The target is the iron-only hydrogenase system regulator from Clostridia.

Target sequence: MARDIRVVGILVEKRAVHGPEVQEVLTRFGSRILMRCGIPDPGRERGIITLAMQAEEKEYRGLEEDLERIDGVTVKGLCLGESLG

Starting nanobody, numbered sequentially along its chain: DVQLVESGGGLVQPGGSLRLSCAASGRSVSRLVLGWFRQAPGKEREFVVAITSRGETKDAVSLEGRFTISRDNAKNTVYLQINSLRPEDTAVYYCASISGEGFYGSVTTESVYYWGQGTLVTVSS

Backbone model:
């Protein structure tokens, strides 16, 4: 019910291979994403994506499950507090 | 690529029990949300039950708890236990890989990434 402010970190191994599928998932949740930022790790061919989200717990869990089914993707999230508004 | 193969369907008597199996193969199958739909003659496919990679379950409210899902990650297999079988449970049962968005929201056929071929369960005396 309550939307929380969440910070989500996403590590994407083999970014050239898995990045497109990660982006498809993020697009489906775009209305809940306040900001996203990508940081390359080119020495290991991977990427780091950071999100700020405003979402209910179940919406975050849905995002988490859809991302974690992708090979080489690790997701960690934390709740910072209740809705800003 | 993910393949889902159902087994265990057959003819059973009312009041009996049946266990269906779905073996998953392909990439990252241990991380999938897996579940079951069924389609009775002349009806649309309907959601039955699902289980996340972490063991959280969800079932269709109308099924009154007679359907239990479990998961064996070592074998990449999910099981559907159907108890107290009734004639209205006669259907083709489909294993499905379900989106996380669907599982935590409303599960429909649009929530499904991959379907199995189906296994027929017939309940009659």
């Amino acid at each position: 019910m309550a939307r929380d402010i969440r910070v989500v970190g996403i590590l994407v191994e083999k970014r050239a291979v898995h990045g497109p599928e990660v982006q498809e998932v993020l697009t489906r949740f775009g209305s809940r994403i306040l900001m996203r930022c990508g940081i390359p790790d080119p020495g290991r061919e991977r990427g780091i994506i950071t999100l700020a989200m405003q979402a209910e717990e179940k919406e975050y869990r849905g995002l988490e499950e859809d991302l974690e089914r992708i090979d080489g993707v690790t997701v960690k999230g934390l709740c910072l507090g209740e809705s800003l508004g | 690529d993910v393949q889902l193969v159902e087994s265990g369907g057959g003819l059973v008597q009312p009041g009996g029990s049946l266990r269906l199996s779905c073996a998953a193969s392909g990439r990252s199958v241990s991380r999938l949300v897996l579940g079951w739909f069924r389609q009775a003659p002349g009806k649309e496919r309907e959601f039955v039950v699902a289980i996340t990679s972490r063991g959280e379950t969800k079932d269709a409210v109308s099924l009154e708890g007679r359907f239990t899902i479990s998961r064996d990650n070592a074998k990449n297999t999910v099981y559907l236990q159907i108890n107290s079988l009734r004639p209205e449970d006669t259907a083709v049962y489909y294993c499905a890989s379900i989106s996380g968005e669907g599982f935590y929201g409303s599960v429909t056929t649009e929530s499904v990434y991959y379907w199995g071929q189906g296994t027929l369960v017939t309940v009659s005396s």

All structures and outcomes here come from computer prediction, and real binding may differ.

Does S28H in the nanobody leave binding unchanged?

Prediction: No, binding drops sharply, so the starting design remains our reference, the best so far. S28 in CDR1 hydrogen-bonds to target D71, and with histidine the model cannot place the nanobody reliably. The ring may be too bulky to replace a small hydroxyl here.

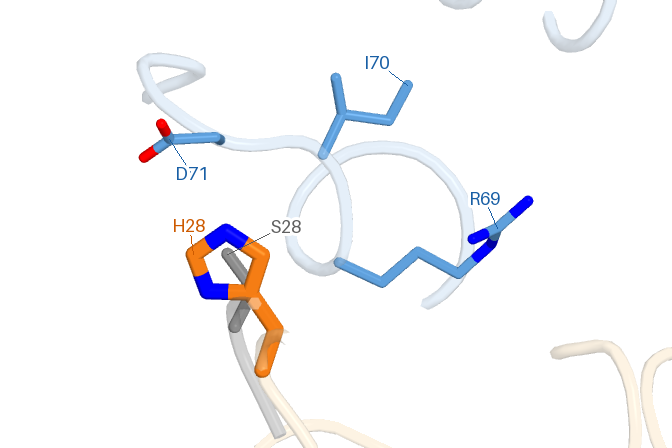
S28H beside target R69, I70 and D71, with the old side chain gray, the new one orange and target residues blue. Dashes in these pictures mark polar contacts in a single prediction; a bond that most other predictions lack is treated as absent in the text.

Should we expect R54M to boost binding?

Prediction: No, expect a steep decline. R54 in CDR2 forms salt bridges with target E64, E65 and E68, an acidic patch on a helix. Methionine is long but uncharged, which probably explains why no convincing complex emerges.

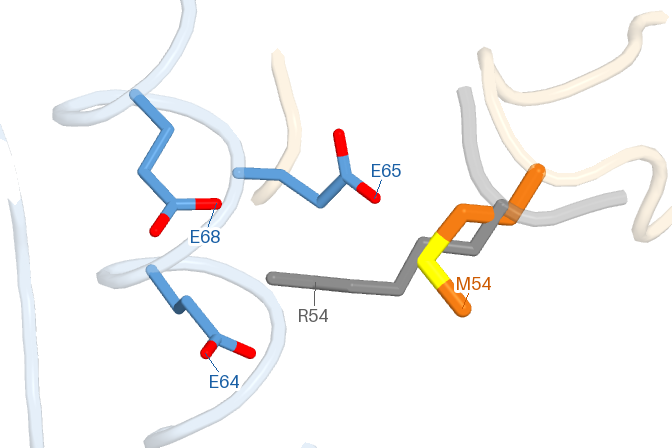
R54M near target E64, E65 and E68.

Would Y113A be preferred over the reference for engaging the target?

Prediction: No, the reference binds far better. Y113 in CDR3 hydrogen-bonds to target R28 and D66 and rests against R69. Alanine has neither the hydroxyl nor the ring for these jobs, and the binding position becomes uncertain.

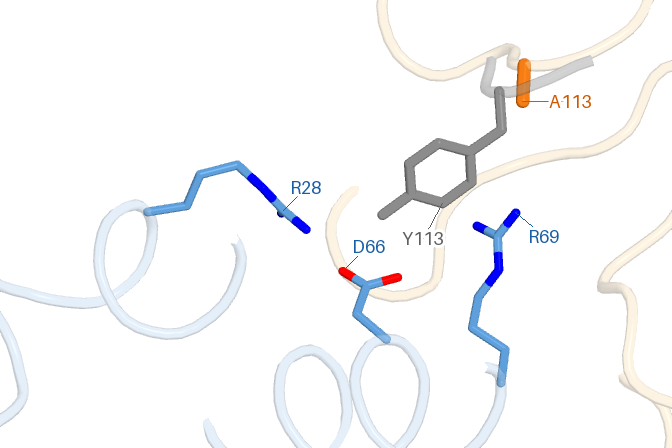
Y113A with target R28, D66 and R69.

Would ordering S53N+E101Q+Y113F give us a better binder?

Prediction: No, a worse one. Position 53 in CDR2 only grazes target E65 either way. In CDR3, E101Q trades a salt bridge to target R28 for a hydrogen bond, while F113 still leans on R69 but loses the hydrogen bonds to R28 and D66. Binder T52 also loses its packing on E65, and R54 its bridge to E68. Weaker polar pairing is a plausible cause, though we cannot blame one mutation.

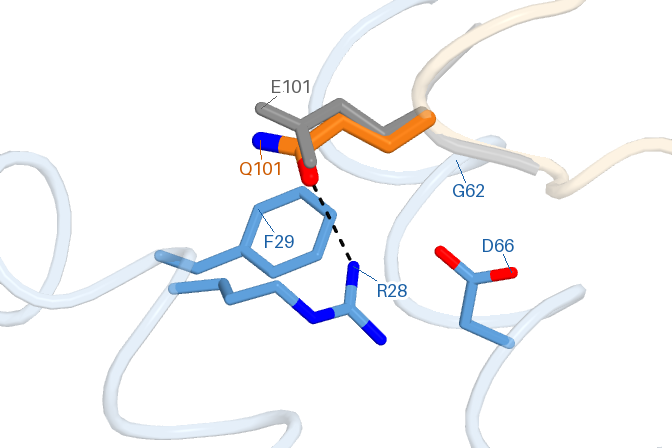
E101Q among target R28, F29, G62 and D66.

Does R27K+T52K+G100K leave binding unchanged?

Prediction: No, binding falls a long way, with no dependable pose. In the reference, R27 in CDR1 brushes target D71, T52 sits against E65, and the backbone of G100 in CDR3 hydrogen-bonds to D66. Lysines might seem to suit these acidic neighbours, but there may be too little room at 52 or 100.

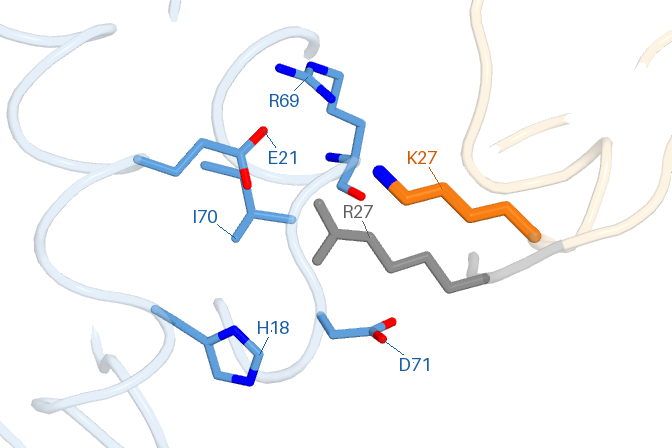
R27K laid onto the earlier design's pose, with target H18, E21, R69, I70 and D71.

Should we expect R54E to boost binding?

Prediction: No, expect a large decline. The arginine that bridges target E64, E65 and E68 becomes an acid likely to repel them, and the model finds no settled complex. Taken with R54M, this suggests that the position needs positive charge.

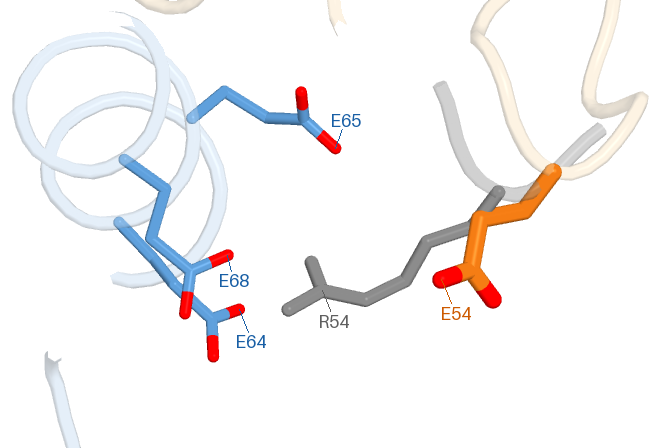
R54E near target E64, E65 and E68.

Would R31K be preferred over the reference?

Prediction: Yes, it binds better and becomes the reference. R31 in CDR1 hydrogen-bonds to the backbone of target E68 and V73 and lies against E68, whereas lysine only skims E65, E68, R69 and D71. Binder R27 gains a hydrogen bond to the backbone of target R69, despite their like charges, and T52 loses its packing on E65. The loop may settle more comfortably, but the contacts alone do not explain the gain.

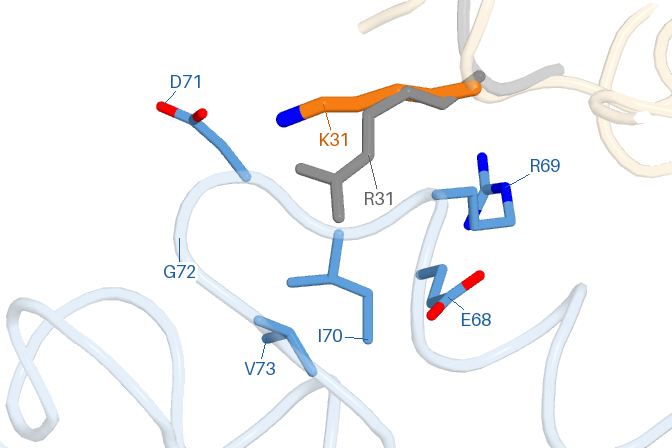
R31K alongside the target stretch from E68 to V73.

Would ordering Y114H give us a better binder than we have now?

Prediction: Yes, a better binder, and we carry it forward. Both tyrosine and histidine at this CDR3 position make only slight contact with target R69. What changes is that L32 in CDR1 now packs against R69, so the benefit may be indirect.

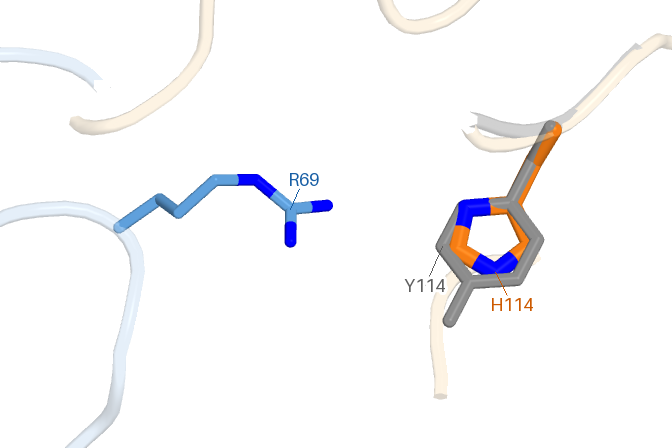
Y114H next to target R69.

Does E101P leave binding unchanged?

Prediction: No, binding goes down. E101 forms a salt bridge with target R28, rests on F29 and makes a backbone hydrogen bond to D66, although its charge lies close to that acid. Proline, with no charge or backbone NH, keeps only packing, on F29 and G62. Binder Y113 gains packing on D66, while R54 loses its bridge to E65. The added packing apparently cannot replace the polar bonds.

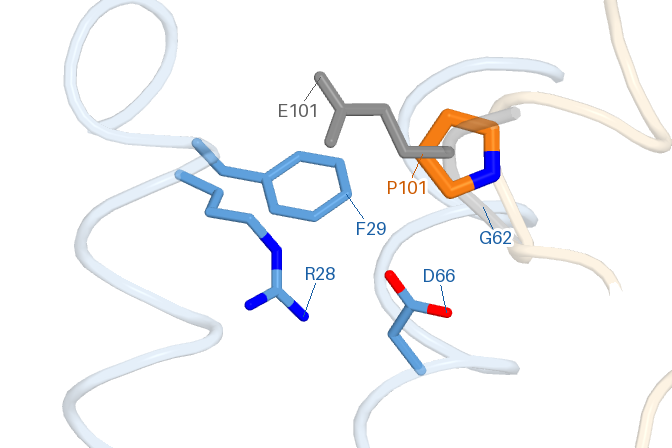
E101P among target R28, F29, G62 and D66.

Should we expect T52R+G100Y+H114W to boost binding?

Prediction: No, expect a severe decline, with the nanobody's placement left unresolved. T52 and H114 lightly touch target E65 and R69 respectively, and G100 bonds to D66 through its backbone. All three replacements are larger, so crowding is plausible, but their effects cannot be separated.

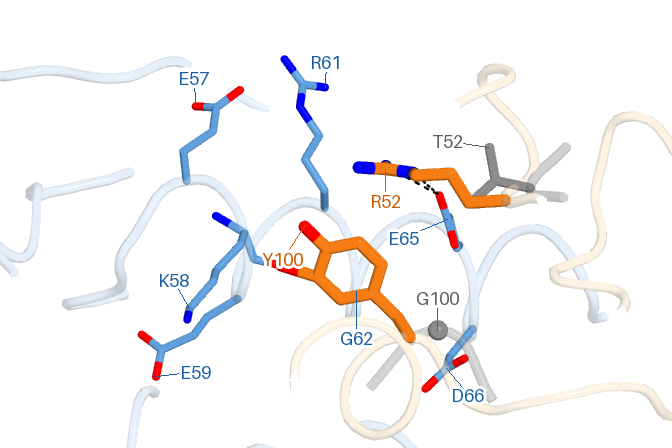
G100Y and T52R, with target residues including R61, G62, E65 and D66.

Would T52S be preferred over the reference?

Prediction: No, they bind about equally, and the reference stays. Serine grazes target E65 just as threonine does, so the extra methyl group seems to matter little.

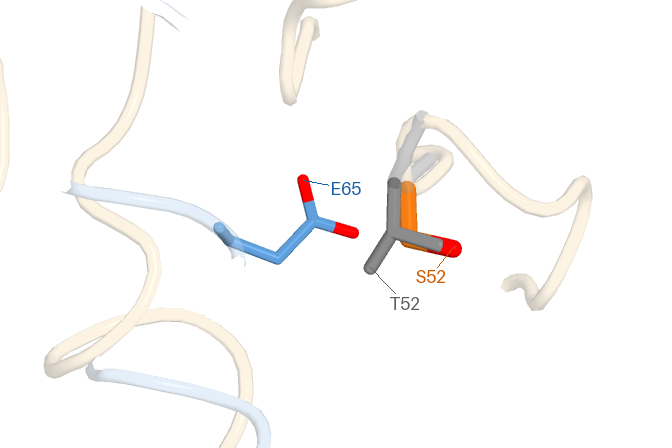
T52S beside target E65.

Would ordering V29I+T52S+S106R give us a better binder?

Prediction: Yes, a better binder, which becomes the reference. Positions 29 in CDR1 and 106 in CDR3 have no consistent target contact before or after, and 52 still just grazes E65. Binder R27 loses a salt bridge to target E21, and R54 loses packing on E64, so the contacts do not account for the gain. Since T52S alone changes little, V29I, S106R or the combination may act through loop shape or overall charge.

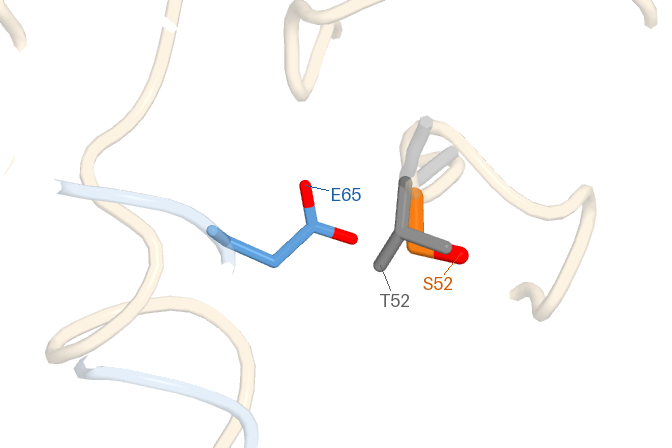
T52S, one of this design's mutations, beside target E65.

Does S53F+E101G+Y104K leave binding unchanged?

Prediction: No, binding plunges, and no trustworthy complex is found. In the current reference, S53 hydrogen-bonds to target E65 through both backbone and side chain, E101 pairs with R28, and Y104 in CDR3 lies across K58, R61 and G62. The design removes a hydroxyl, an acid and a ring together, and puts lysine near two positive target residues. Any of these could hurt.

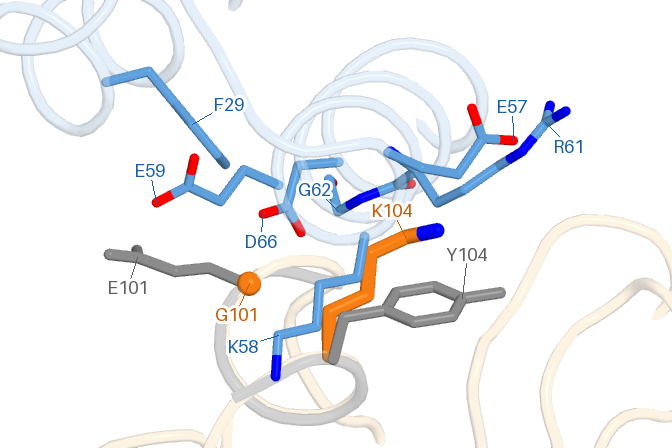
E101G and Y104K laid onto the earlier design's pose, with target residues including F29, K58, R61, G62 and D66.

Should we expect K31R+R54G+Y104T to boost binding?

Prediction: No, expect a major decline, without a well-defined pose. K31R undoes an earlier gain beside target E68, R54G removes the charge that now bridges E64 and E68, and Y104T takes the ring off K58, R61 and G62. The other mutations at 54 make that loss a strong suspect, though it is not isolated here.

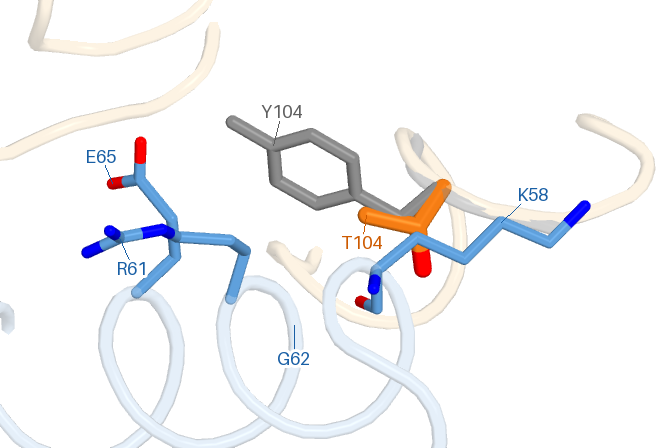
Y104T laid onto the earlier design's pose, with target K58, R61, G62 and E65.

Would S52R be preferred over the reference?

Prediction: No, the reference binds far better. Serine hardly reaches target E65, and arginine forms a salt bridge with it, so the contacts do not explain the decline. With threonine and serine both tolerated, and every design carrying lysine or arginine here faring badly, the position probably needs to stay small.

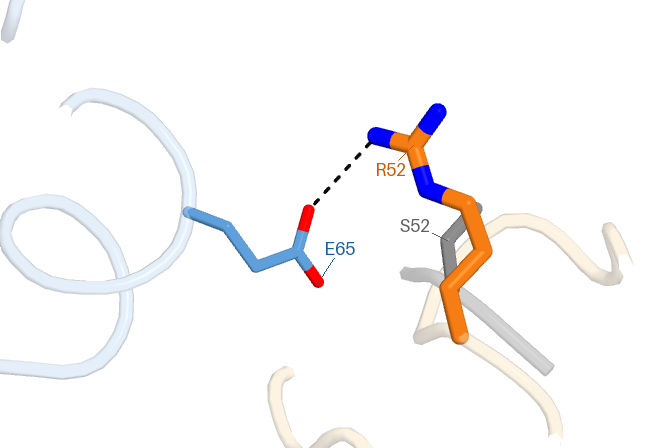
S52R beside target E65.

Would ordering Y113K give us a better binder?

Prediction: No, a worse one. Lysine still lies against target R69, but it loses tyrosine's hydrogen bonds to R28 and D66 and brings positive charge close to R28 and R69. Binder I98 gains a backbone hydrogen bond to R69, which seems not to compensate. Alanine, phenylalanine and lysine all lack the ring hydroxyl, suggesting that it matters.

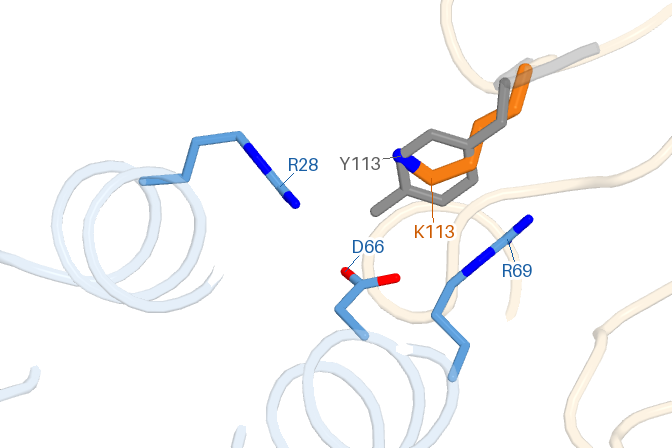
Y113K with target R28, D66 and R69.

Does S99F leave binding unchanged?

Prediction: No, binding drops heavily. S99 in CDR3 has only a glancing contact with target D66, yet phenylalanine leaves the model unsure where the nanobody sits. A large ring may disturb the neighbouring G100 and E101, whose backbones both bond to D66.

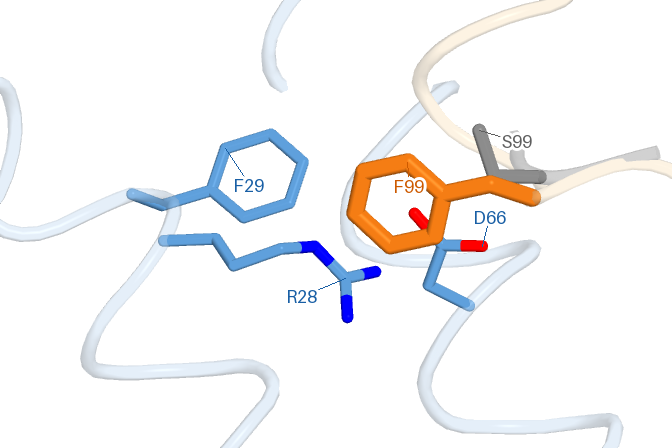
S99F laid onto the earlier design's pose, with target R28, F29 and D66.

Should we expect Y104S to boost binding?

Prediction: No, expect a steep decline. Tyrosine covers target K58, R61 and G62, while serine merely brushes K58 and E59. Binder E101 no longer sits near the like charge of D66, but any relief appears outweighed by the lost packing. A flat ring probably suits the space left by glycine and the long side chains around it.

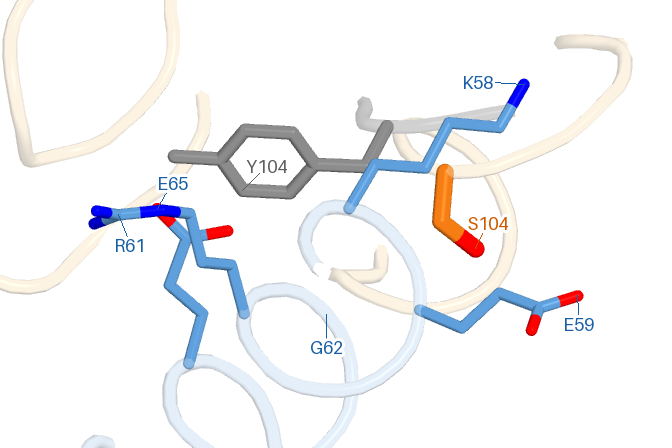
Y104S with target K58, E59, R61, G62 and E65.

The best design overall carries V29I+R31K+T52S+S106R+Y114H. It has a confidently modelled interface and is predicted to bind far better than the starting nanobody.

Final sequence: DVQLVESGGGLVQPGGSLRLSCAASGRSISKLVLGWFRQAPGKEREFVVAISSRGETKDAVSLEGRFTISRDNAKNTVYLQINSLRPEDTAVYYCASISGEGFYGRVTTESVYHWGQGTLVTVSS

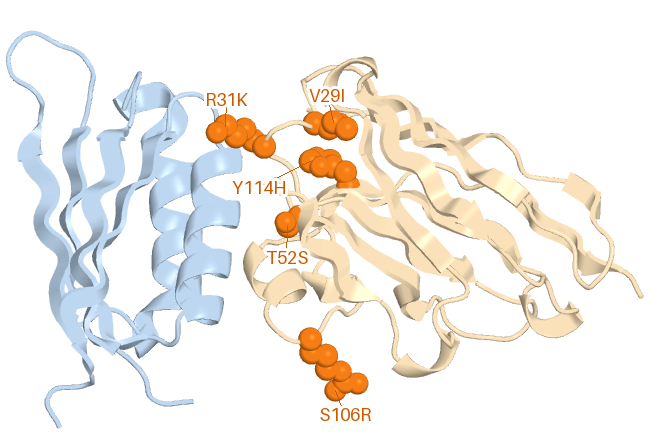
The final complex, with the target pale blue, the binder pale orange and side chains that differ from the start as orange spheres.

So what does this target want from a binder? The predictions favor a positive arginine at binder position 54 facing target E64 and E68, an acid at 101 pairing with R28 and resting on F29, a broad ring at 104 over K58, R61 and G62, and a tyrosine at 113 that bonds to R28 and D66 while lying against R69. Around these, the backbones of binder G100 and E101 hold target D66, S53 and V33 meet E65, and R27 and L32 meet R69.

They also favor small residues at 28, 52 and 99, and probably glycine at 100, although that position is never changed alone. The predicted gains come from the margins: lysine at 31, histidine at 114, and the combined mutations at 29, 52 and 106. Avoid stripping the central charges and rings, or adding a long positive side chain just because a target acid is nearby.